# Substitutions in a nanobody against a hotdog fold thioesterase

The surface this nanobody covers brings together a strand near the target's N-terminus, part of a helix and the loop after it, and the C-terminal tail. The target is a hotdog fold thioesterase from Erythrobacteraceae, and the nanobody meets it through two loops, CDR1 and CDR3. Every structure and every effect on binding described here comes from computation, not experiment.

Target sequence: MGAEFVSFDKDTNTVTINFTAPEVFITPRGSVQGGLVAGFLDETMGWAHTYSTNGEYSPLMLDVNFSLLRPVRQGPLVAKGTVIKAGKRIVFLSAELMEPDGTILARGTSTCIPTPNPGIDLSVPR

Starting nanobody: DVQLVESGGGLVQPGGSLRLSCAASGRTFSIKIMGWFRQAPGKAREFVVAIEGDGSTYDAVSLEGRFTISRDNAKNTVYLQINSLRPEDTAVYYCASRLPGPSRNYSGEGPYLYWGQGTLVTVSS

Residues are numbered sequentially along each chain, not by an antibody scheme. Substitutions are always in the binder, and each variant is built from and compared with the best design so far, called the reference.

1. Binder Pro111, in CDR3, rests against target Phe5 and Val6 on the N-terminal strand. What's the verdict on Pro111→Gly? Result: Favourable, as predicted binding improves. Glycine only grazes those residues, and binder Leu113 loses its contact with target Phe8, so the contacts do not explain the gain. Perhaps a small, flexible residue lets the loop settle more comfortably. This variant becomes the reference.

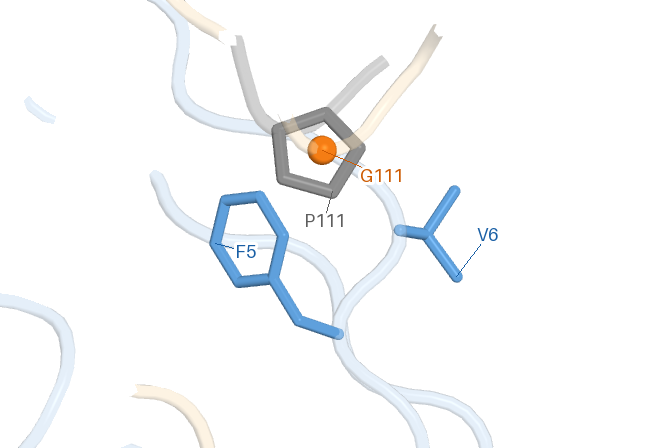
Pro111→Gly beside target Phe5 and Val6, with the old side chain in gray, the new in orange and the target's residues in blue. These views use one predicted model apiece and draw its polar contacts as dashes; a bond that most other predictions lack is treated as absent in the text.

2. Binder Leu113 lies against Tyr51 on the target helix. How does Leu113→Phe affect the favourability of binding? Result: It goes down in the model. Phenylalanine reaches target Phe8 but gives up Tyr51, which suggests that leucine's flexible, branched shape fits beside the helix better than a flat ring does. Leu113 stays.

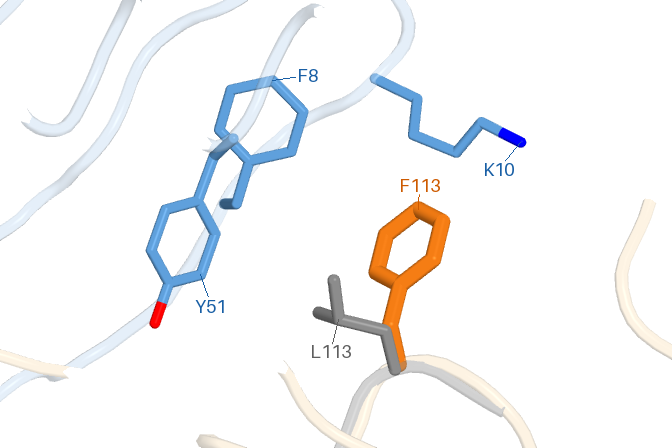
Leu113→Phe with target Phe8, Lys10 and Tyr51.

3. Binder Gly110 makes only glancing contact with target Phe5, Val6 and Ser7. Does Gly110→Arg tend to improve or spoil binding? Result: It is predicted to do neither. Despite its length and charge, arginine merely brushes the same residues, apparently finding no partner there. The reference is unchanged.

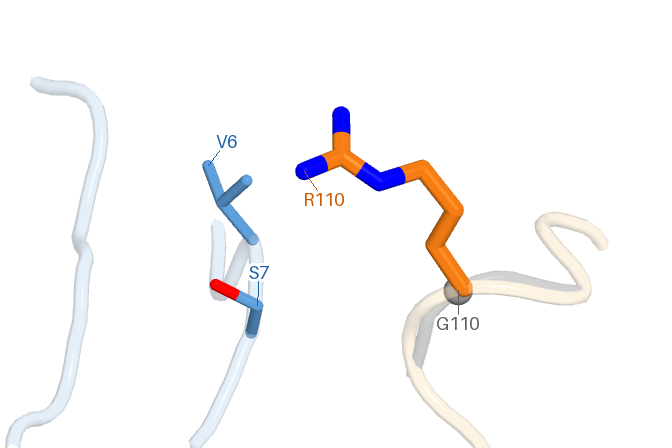
Gly110→Arg next to target Val6 and Ser7.

4. Binder Leu99 nestles against target Tyr51, Asn54 and Gly55, where the helix runs into a loop, and its backbone hydrogen-bonds to Tyr51. Does the Leu99→Lys variant bind more tightly than the reference? Result: No; predicted binding is far weaker. The variant cannot be placed reliably on the target, so its contacts are unknown. A likely cost is burying a charge where a nonpolar side chain sat. Leu99 is kept.

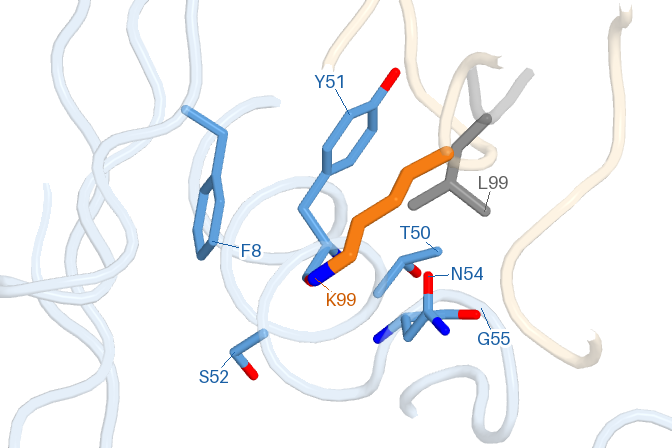
Leu99→Lys, overlaid on the earlier design's pose, among target residues including Tyr51, Asn54 and Gly55.

5. Binder Asn105, in CDR3, is only just in reach of target Glu4. Weaker or stronger: the binder with Asn105→His? Result: Neither, by the prediction. Histidine stays just as loosely associated with Glu4, as might be expected at the rim of an interface. The substitution is not carried forward.

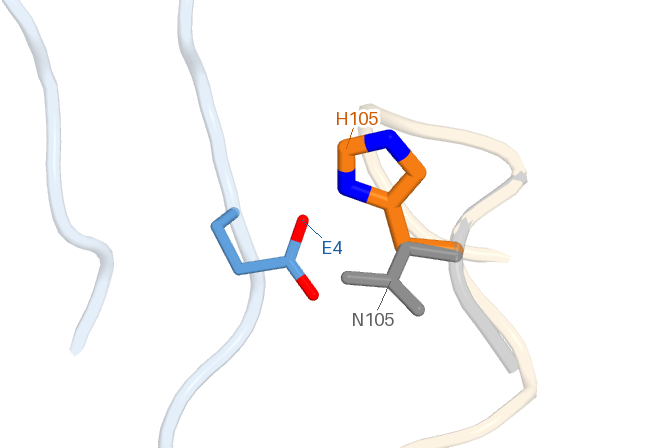
Asn105→His near target Glu4.

6. Binder Gly101 skims Trp47 and Tyr51, aromatic residues of the target helix. What's the verdict on Gly101→Phe? Result: Favourable, with stronger computed binding. The new ring meets target Ala3, Glu4, Phe5, Ile17 and Trp47, and binder Leu113 regains target Phe8. Filling the space between strand and helix seems to outweigh the losses: binder Leu99 and Pro100 give up their backbone hydrogen bonds to target Tyr51, and binder Pro102 leaves target Ala3. This is the new reference.

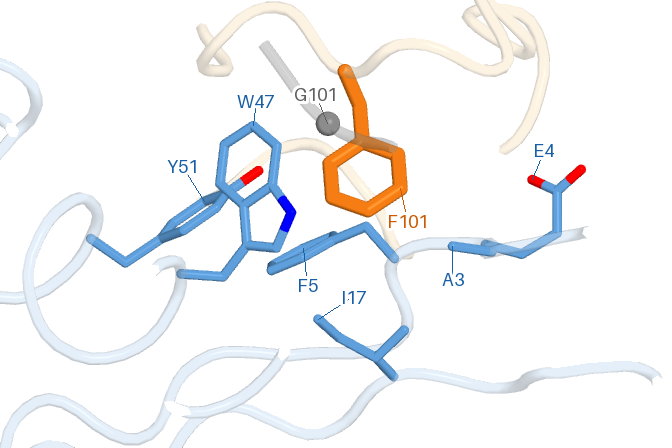
Gly101→Phe among target Ala3, Glu4, Phe5, Ile17, Trp47 and Tyr51.

7. In CDR1, binder Ser30 brushes target Gly119 and binder Lys32 hydrogen-bonds to target Asn54, while in CDR3, Gly110 grazes target Phe5 and Val6. How does Ser30→Pro/Lys32→Arg/Gly110→Arg affect the favourability of binding? Result: It is predicted to go up. Pro30 remains at the fringe, Arg32 keeps the bond to Asn54, and Arg110 leans on Val6. Binder Tyr114 now lies against target Asn54 and hydrogen-bonds to it, while binder Leu113 loses target Phe8. This comparison cannot credit any single substitution, and all three enter the reference.

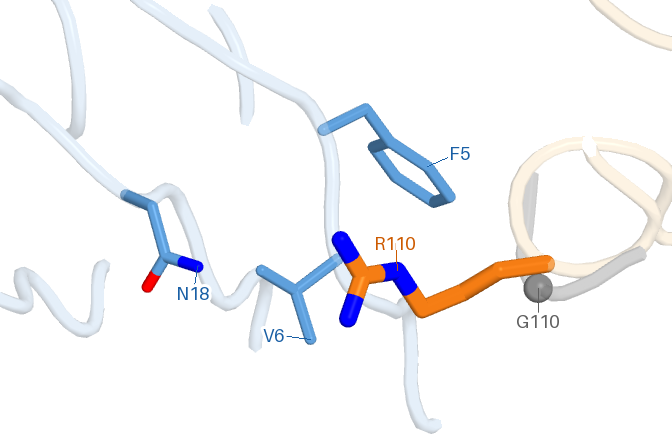
Gly110→Arg with target Phe5, Val6 and Asn18.

8. Binder Arg110 now rests on target Val6. Does Arg110→Met tend to improve or spoil binding? Result: It seems to do neither in the model. Methionine touches target Phe5 and Val6 only lightly, so neither the positive charge nor the closer contact appears to be worth much. Arg110 stays.

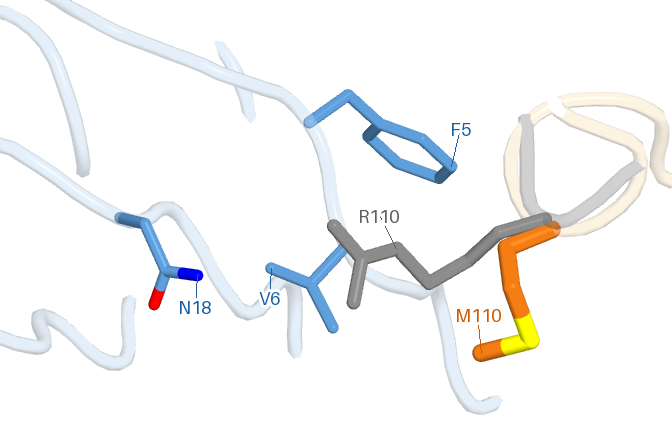
Arg110→Met with target Phe5, Val6 and Asn18.

9. Binder Gly111 has just a faint contact with target Phe5. Does the Gly111→Tyr variant bind more tightly than the reference? Result: No; modelled binding is much weaker. Tyrosine presses against Phe5 and hydrogen-bonds to target Glu4, and binder Arg110 gains a bond to the Phe5 backbone. However, binder Phe101 loses target Ala3, Glu4 and Phe5. The two binder rings probably compete for the same stretch of strand, so the new contacts come at the expense of better ones. Gly111 is retained.

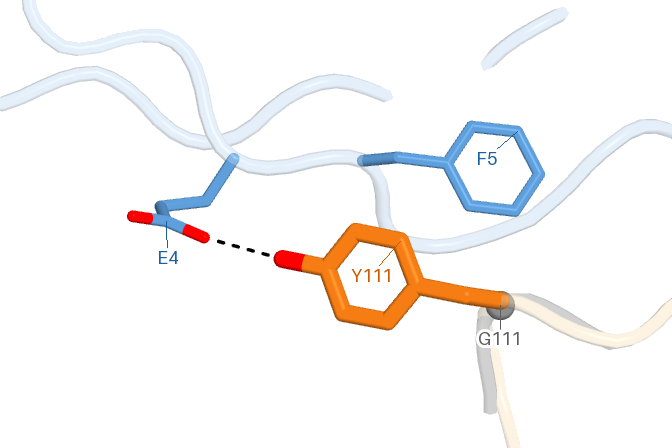
Gly111→Tyr beside target Glu4 and Phe5.

10. Binder Pro102 sits against target Trp47. Weaker or stronger: the binder with Pro102→Met? Result: Weaker, as computed. Methionine keeps Trp47 and adds target Ala3 and Glu43, and binder Ser103 gains a hydrogen bond to the Ala3 backbone. These contacts do not account for the decline. Proline restricts the backbone, and may help hold this part of CDR3 in shape. The reference keeps it.

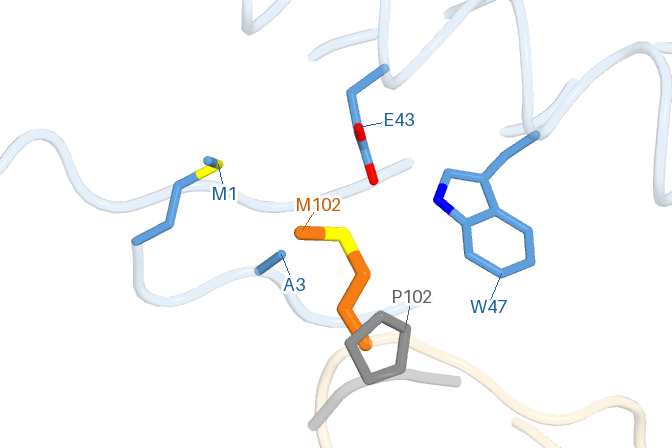
Pro102→Met with target Met1, Ala3, Glu43 and Trp47.

11. In the reference, binder Phe101 spans target Ala3, Glu4, Phe5, Trp47 and Tyr51. What's the verdict on Phe101→Met? Result: Very unfavourable, with far weaker predicted binding. Methionine holds on to Trp47 and makes a backbone hydrogen bond to Tyr51, but lets go of the strand. Binder Pro102 picks up target Ala3 and Phe5, and binder Ser103 settles against target Glu4, without making up the difference. Being hydrophobic is apparently not enough here, and the broad aromatic ring seems to matter. Phe101 stays.

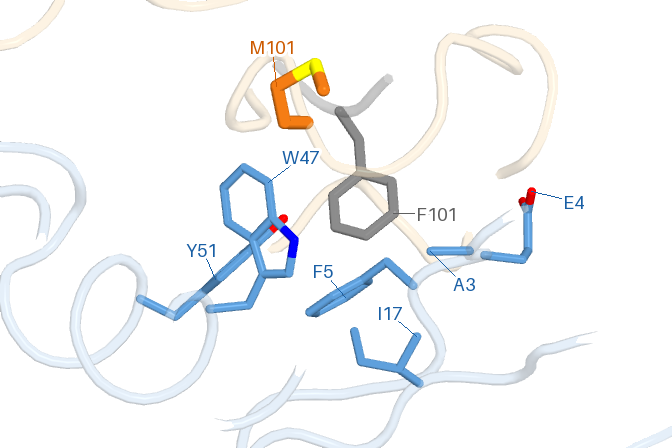
Phe101→Met among target Ala3, Glu4, Phe5, Ile17, Trp47 and Tyr51.

12. Binder Arg110 still leans on target Val6. How does the reversal Arg110→Gly affect the favourability of binding? Result: It is essentially unaffected in the prediction. Glycine skims target Phe5 and Val6, while binder Tyr114 gains contact and a hydrogen bond with target Lys10. This suggests that the gain in variant 7 comes from one or both CDR1 substitutions. With no improvement from removing it, Arg110 remains.

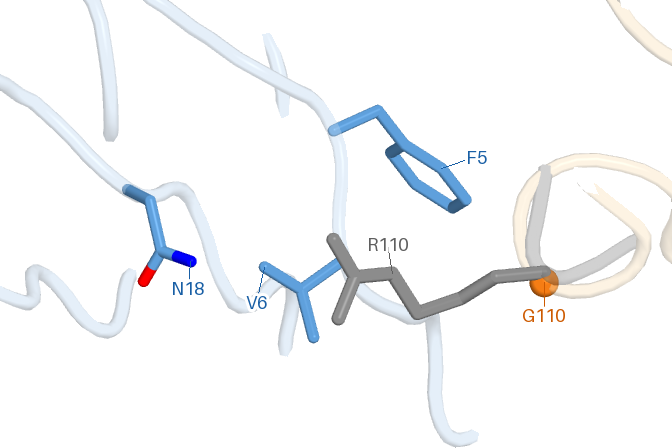
Arg110→Gly with target Phe5, Val6 and Asn18.

13. Binder Pro100 grazes target Trp47, binder Phe101 bridges the strand and helix, and binder Leu113 lies against target Phe5 and Tyr51. Does Pro100→Gly/Phe101→Ile/Leu113→Gln tend to improve or spoil binding? Result: It is expected to spoil it badly. Gly100 has no lasting contact, Ile101 keeps only target Trp47, and Gln113 only target Tyr51. Binder Ser103 also loses its hydrogen bond to target Glu4, and binder Tyr114 its packing against target Asn54. Losing the ring is a plausible contributor, given variant 11, but the three effects cannot be separated. None of these substitutions is kept.

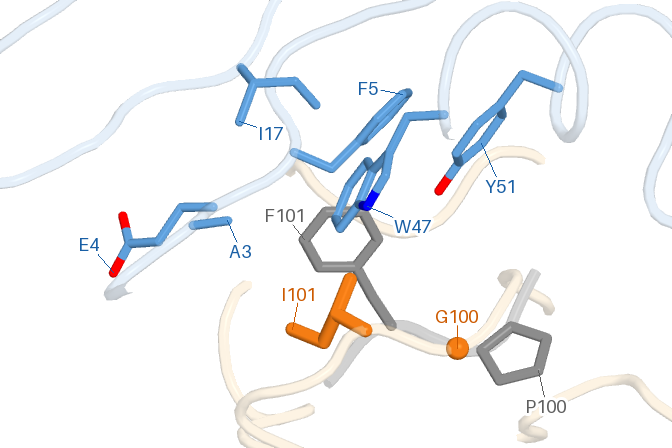
Pro100→Gly/Phe101→Ile among target Ala3, Glu4, Phe5, Ile17, Trp47 and Tyr51.

14. In the current reference, binder Asn105 hydrogen-bonds to target Glu4. Does the Asn105→Ser variant bind more tightly? Result: No, predicted binding is essentially unchanged. Serine also bonds to Glu4, and binder Arg110 gains a hydrogen bond to the backbone of target Phe5. Taken with the histidine variant, this points to a position that accepts a range of polar side chains. Asn105 stays.

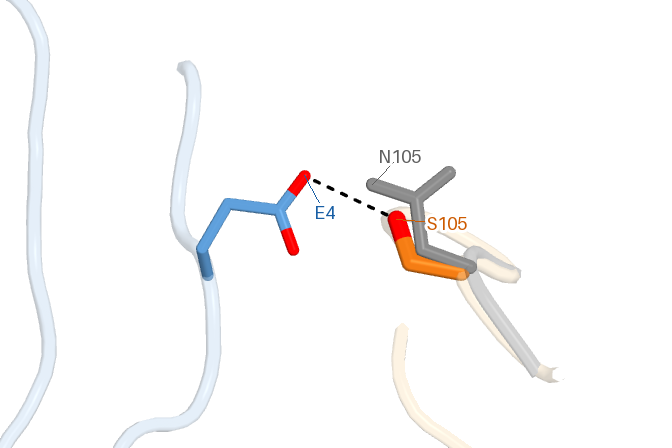
Asn105→Ser near target Glu4.

15. Binder Pro30 makes only slight contact with Gly119 in the target's tail. Weaker or stronger: the binder with Pro30→Thr? Result: Much weaker, in the model. Threonine brushes target Gly119 and Ile120, but binder Arg27 loses its packing against Ile120, and binder Ile31 against Gly119. Proline probably acts indirectly, shaping CDR1 so that its neighbours meet the tail. Pro30 is retained.

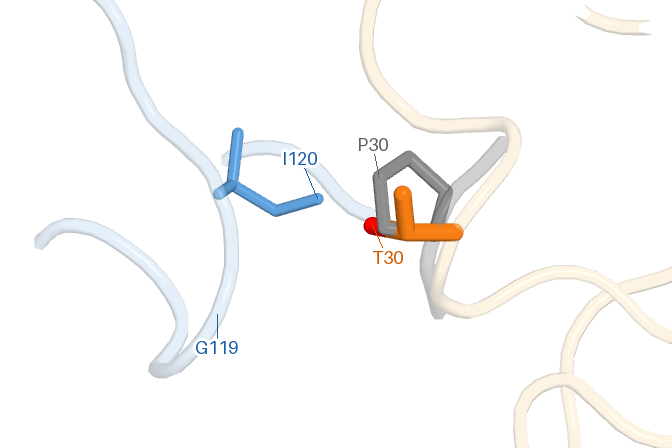
Pro30→Thr beside target Gly119 and Ile120.

16. Binder Arg98, at the base of CDR3, only lightly touches target Phe5 and Tyr51. What's the verdict on Arg98→Leu? Result: Strongly unfavourable, with much weaker computed binding. Leucine makes no consistent contact with the target. The hydrogen bond from binder Ser103 to target Glu4 disappears, as does the packing of binder Tyr114 against target Asn54. Such indirect losses hint that arginine supports the conformation of the loop. Arg98 stays.

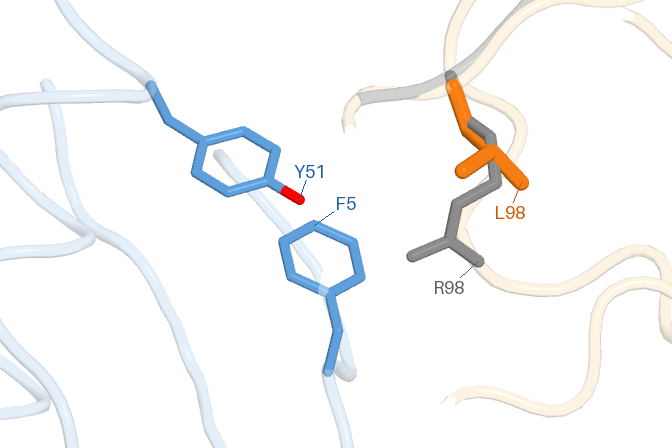
Arg98→Leu with target Phe5 and Tyr51.

17. Binder Leu99 still fits against target Tyr51, Asn54 and Gly55. How does Leu99→Phe affect the favourability of binding? Result: It is predicted to fall sharply. Phenylalanine keeps Tyr51 and Gly55 but not Asn54. Binder Tyr114 also stops packing against Asn54, and binder Ser103 loses its bond to target Glu4. Since lysine fares badly too, the site seems to select for leucine's size and shape as well as its nonpolar character. The reference is unchanged.

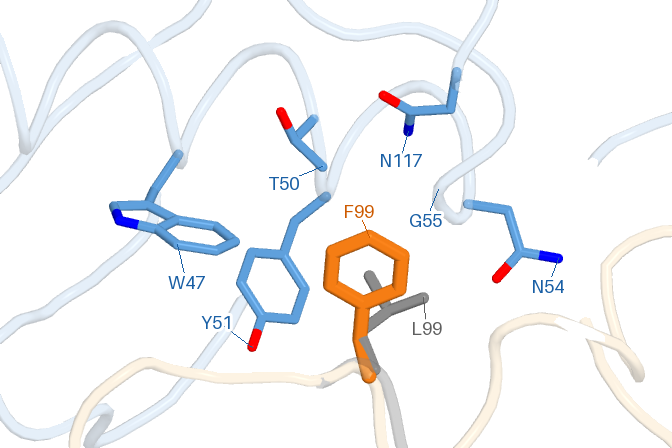
Leu99→Phe among target Trp47, Thr50, Tyr51, Asn54, Gly55 and Asn117.

The best design overall is variant 7, which differs from the start by Ser30→Pro/Lys32→Arg/Gly101→Phe/Gly110→Arg/Pro111→Gly. Its predicted binding is far better than the starting nanobody's, and its interface is modelled with confidence.

Final nanobody: DVQLVESGGGLVQPGGSLRLSCAASGRTFPIRIMGWFRQAPGKAREFVVAIEGDGSTYDAVSLEGRFTISRDNAKNTVYLQINSLRPEDTAVYYCASRLPFPSRNYSGERGYLYWGQGTLVTVSS

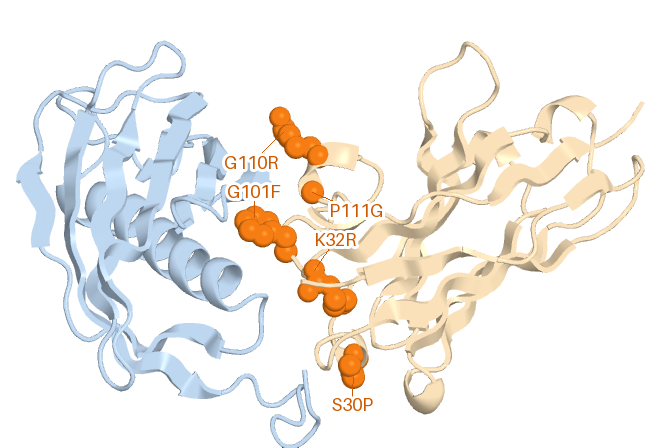
The whole final complex, with the target in pale blue, the binder in pale orange and the side chains that differ from the start as orange spheres.

What does this target want from a binder? The predictions favour a well-fitted hydrophobic centre in CDR3. Binder position 101 does best with an aromatic ring, phenylalanine, linking the target's N-terminal strand to its Trp47 and Tyr51. Around it, leucines at binder positions 99 and 113 cover target Tyr51, and proline at 102 rests on target Trp47.

Polar contacts and CDR1 complete the modelled interface. Binder Arg32 and Tyr114 hydrogen-bond to target Asn54, and binder Ser103 and Asn105 to target Glu4. Binder Arg27, Thr28 and Ile31 hold the tail around target Ile120, with salt bridges from Arg27 to target Glu56 and from binder Asp1 to target Lys10, though these residues are never varied. The predictions also favour binder Pro30, Arg98 and Gly111, which hardly meet the target and probably shape the loops or leave room for neighbours. Binder positions 105 and 110 tolerate every alternative tried.

The changes to avoid in the binder, by these predictions, are lysine or phenylalanine at 99, removal of the ring at 101, a bulky aromatic at 111 or 113, and loss of Pro30, Arg98 or Pro102. Extra contacts are a poor guide on their own, so judge each substitution also by what it does to its neighbours.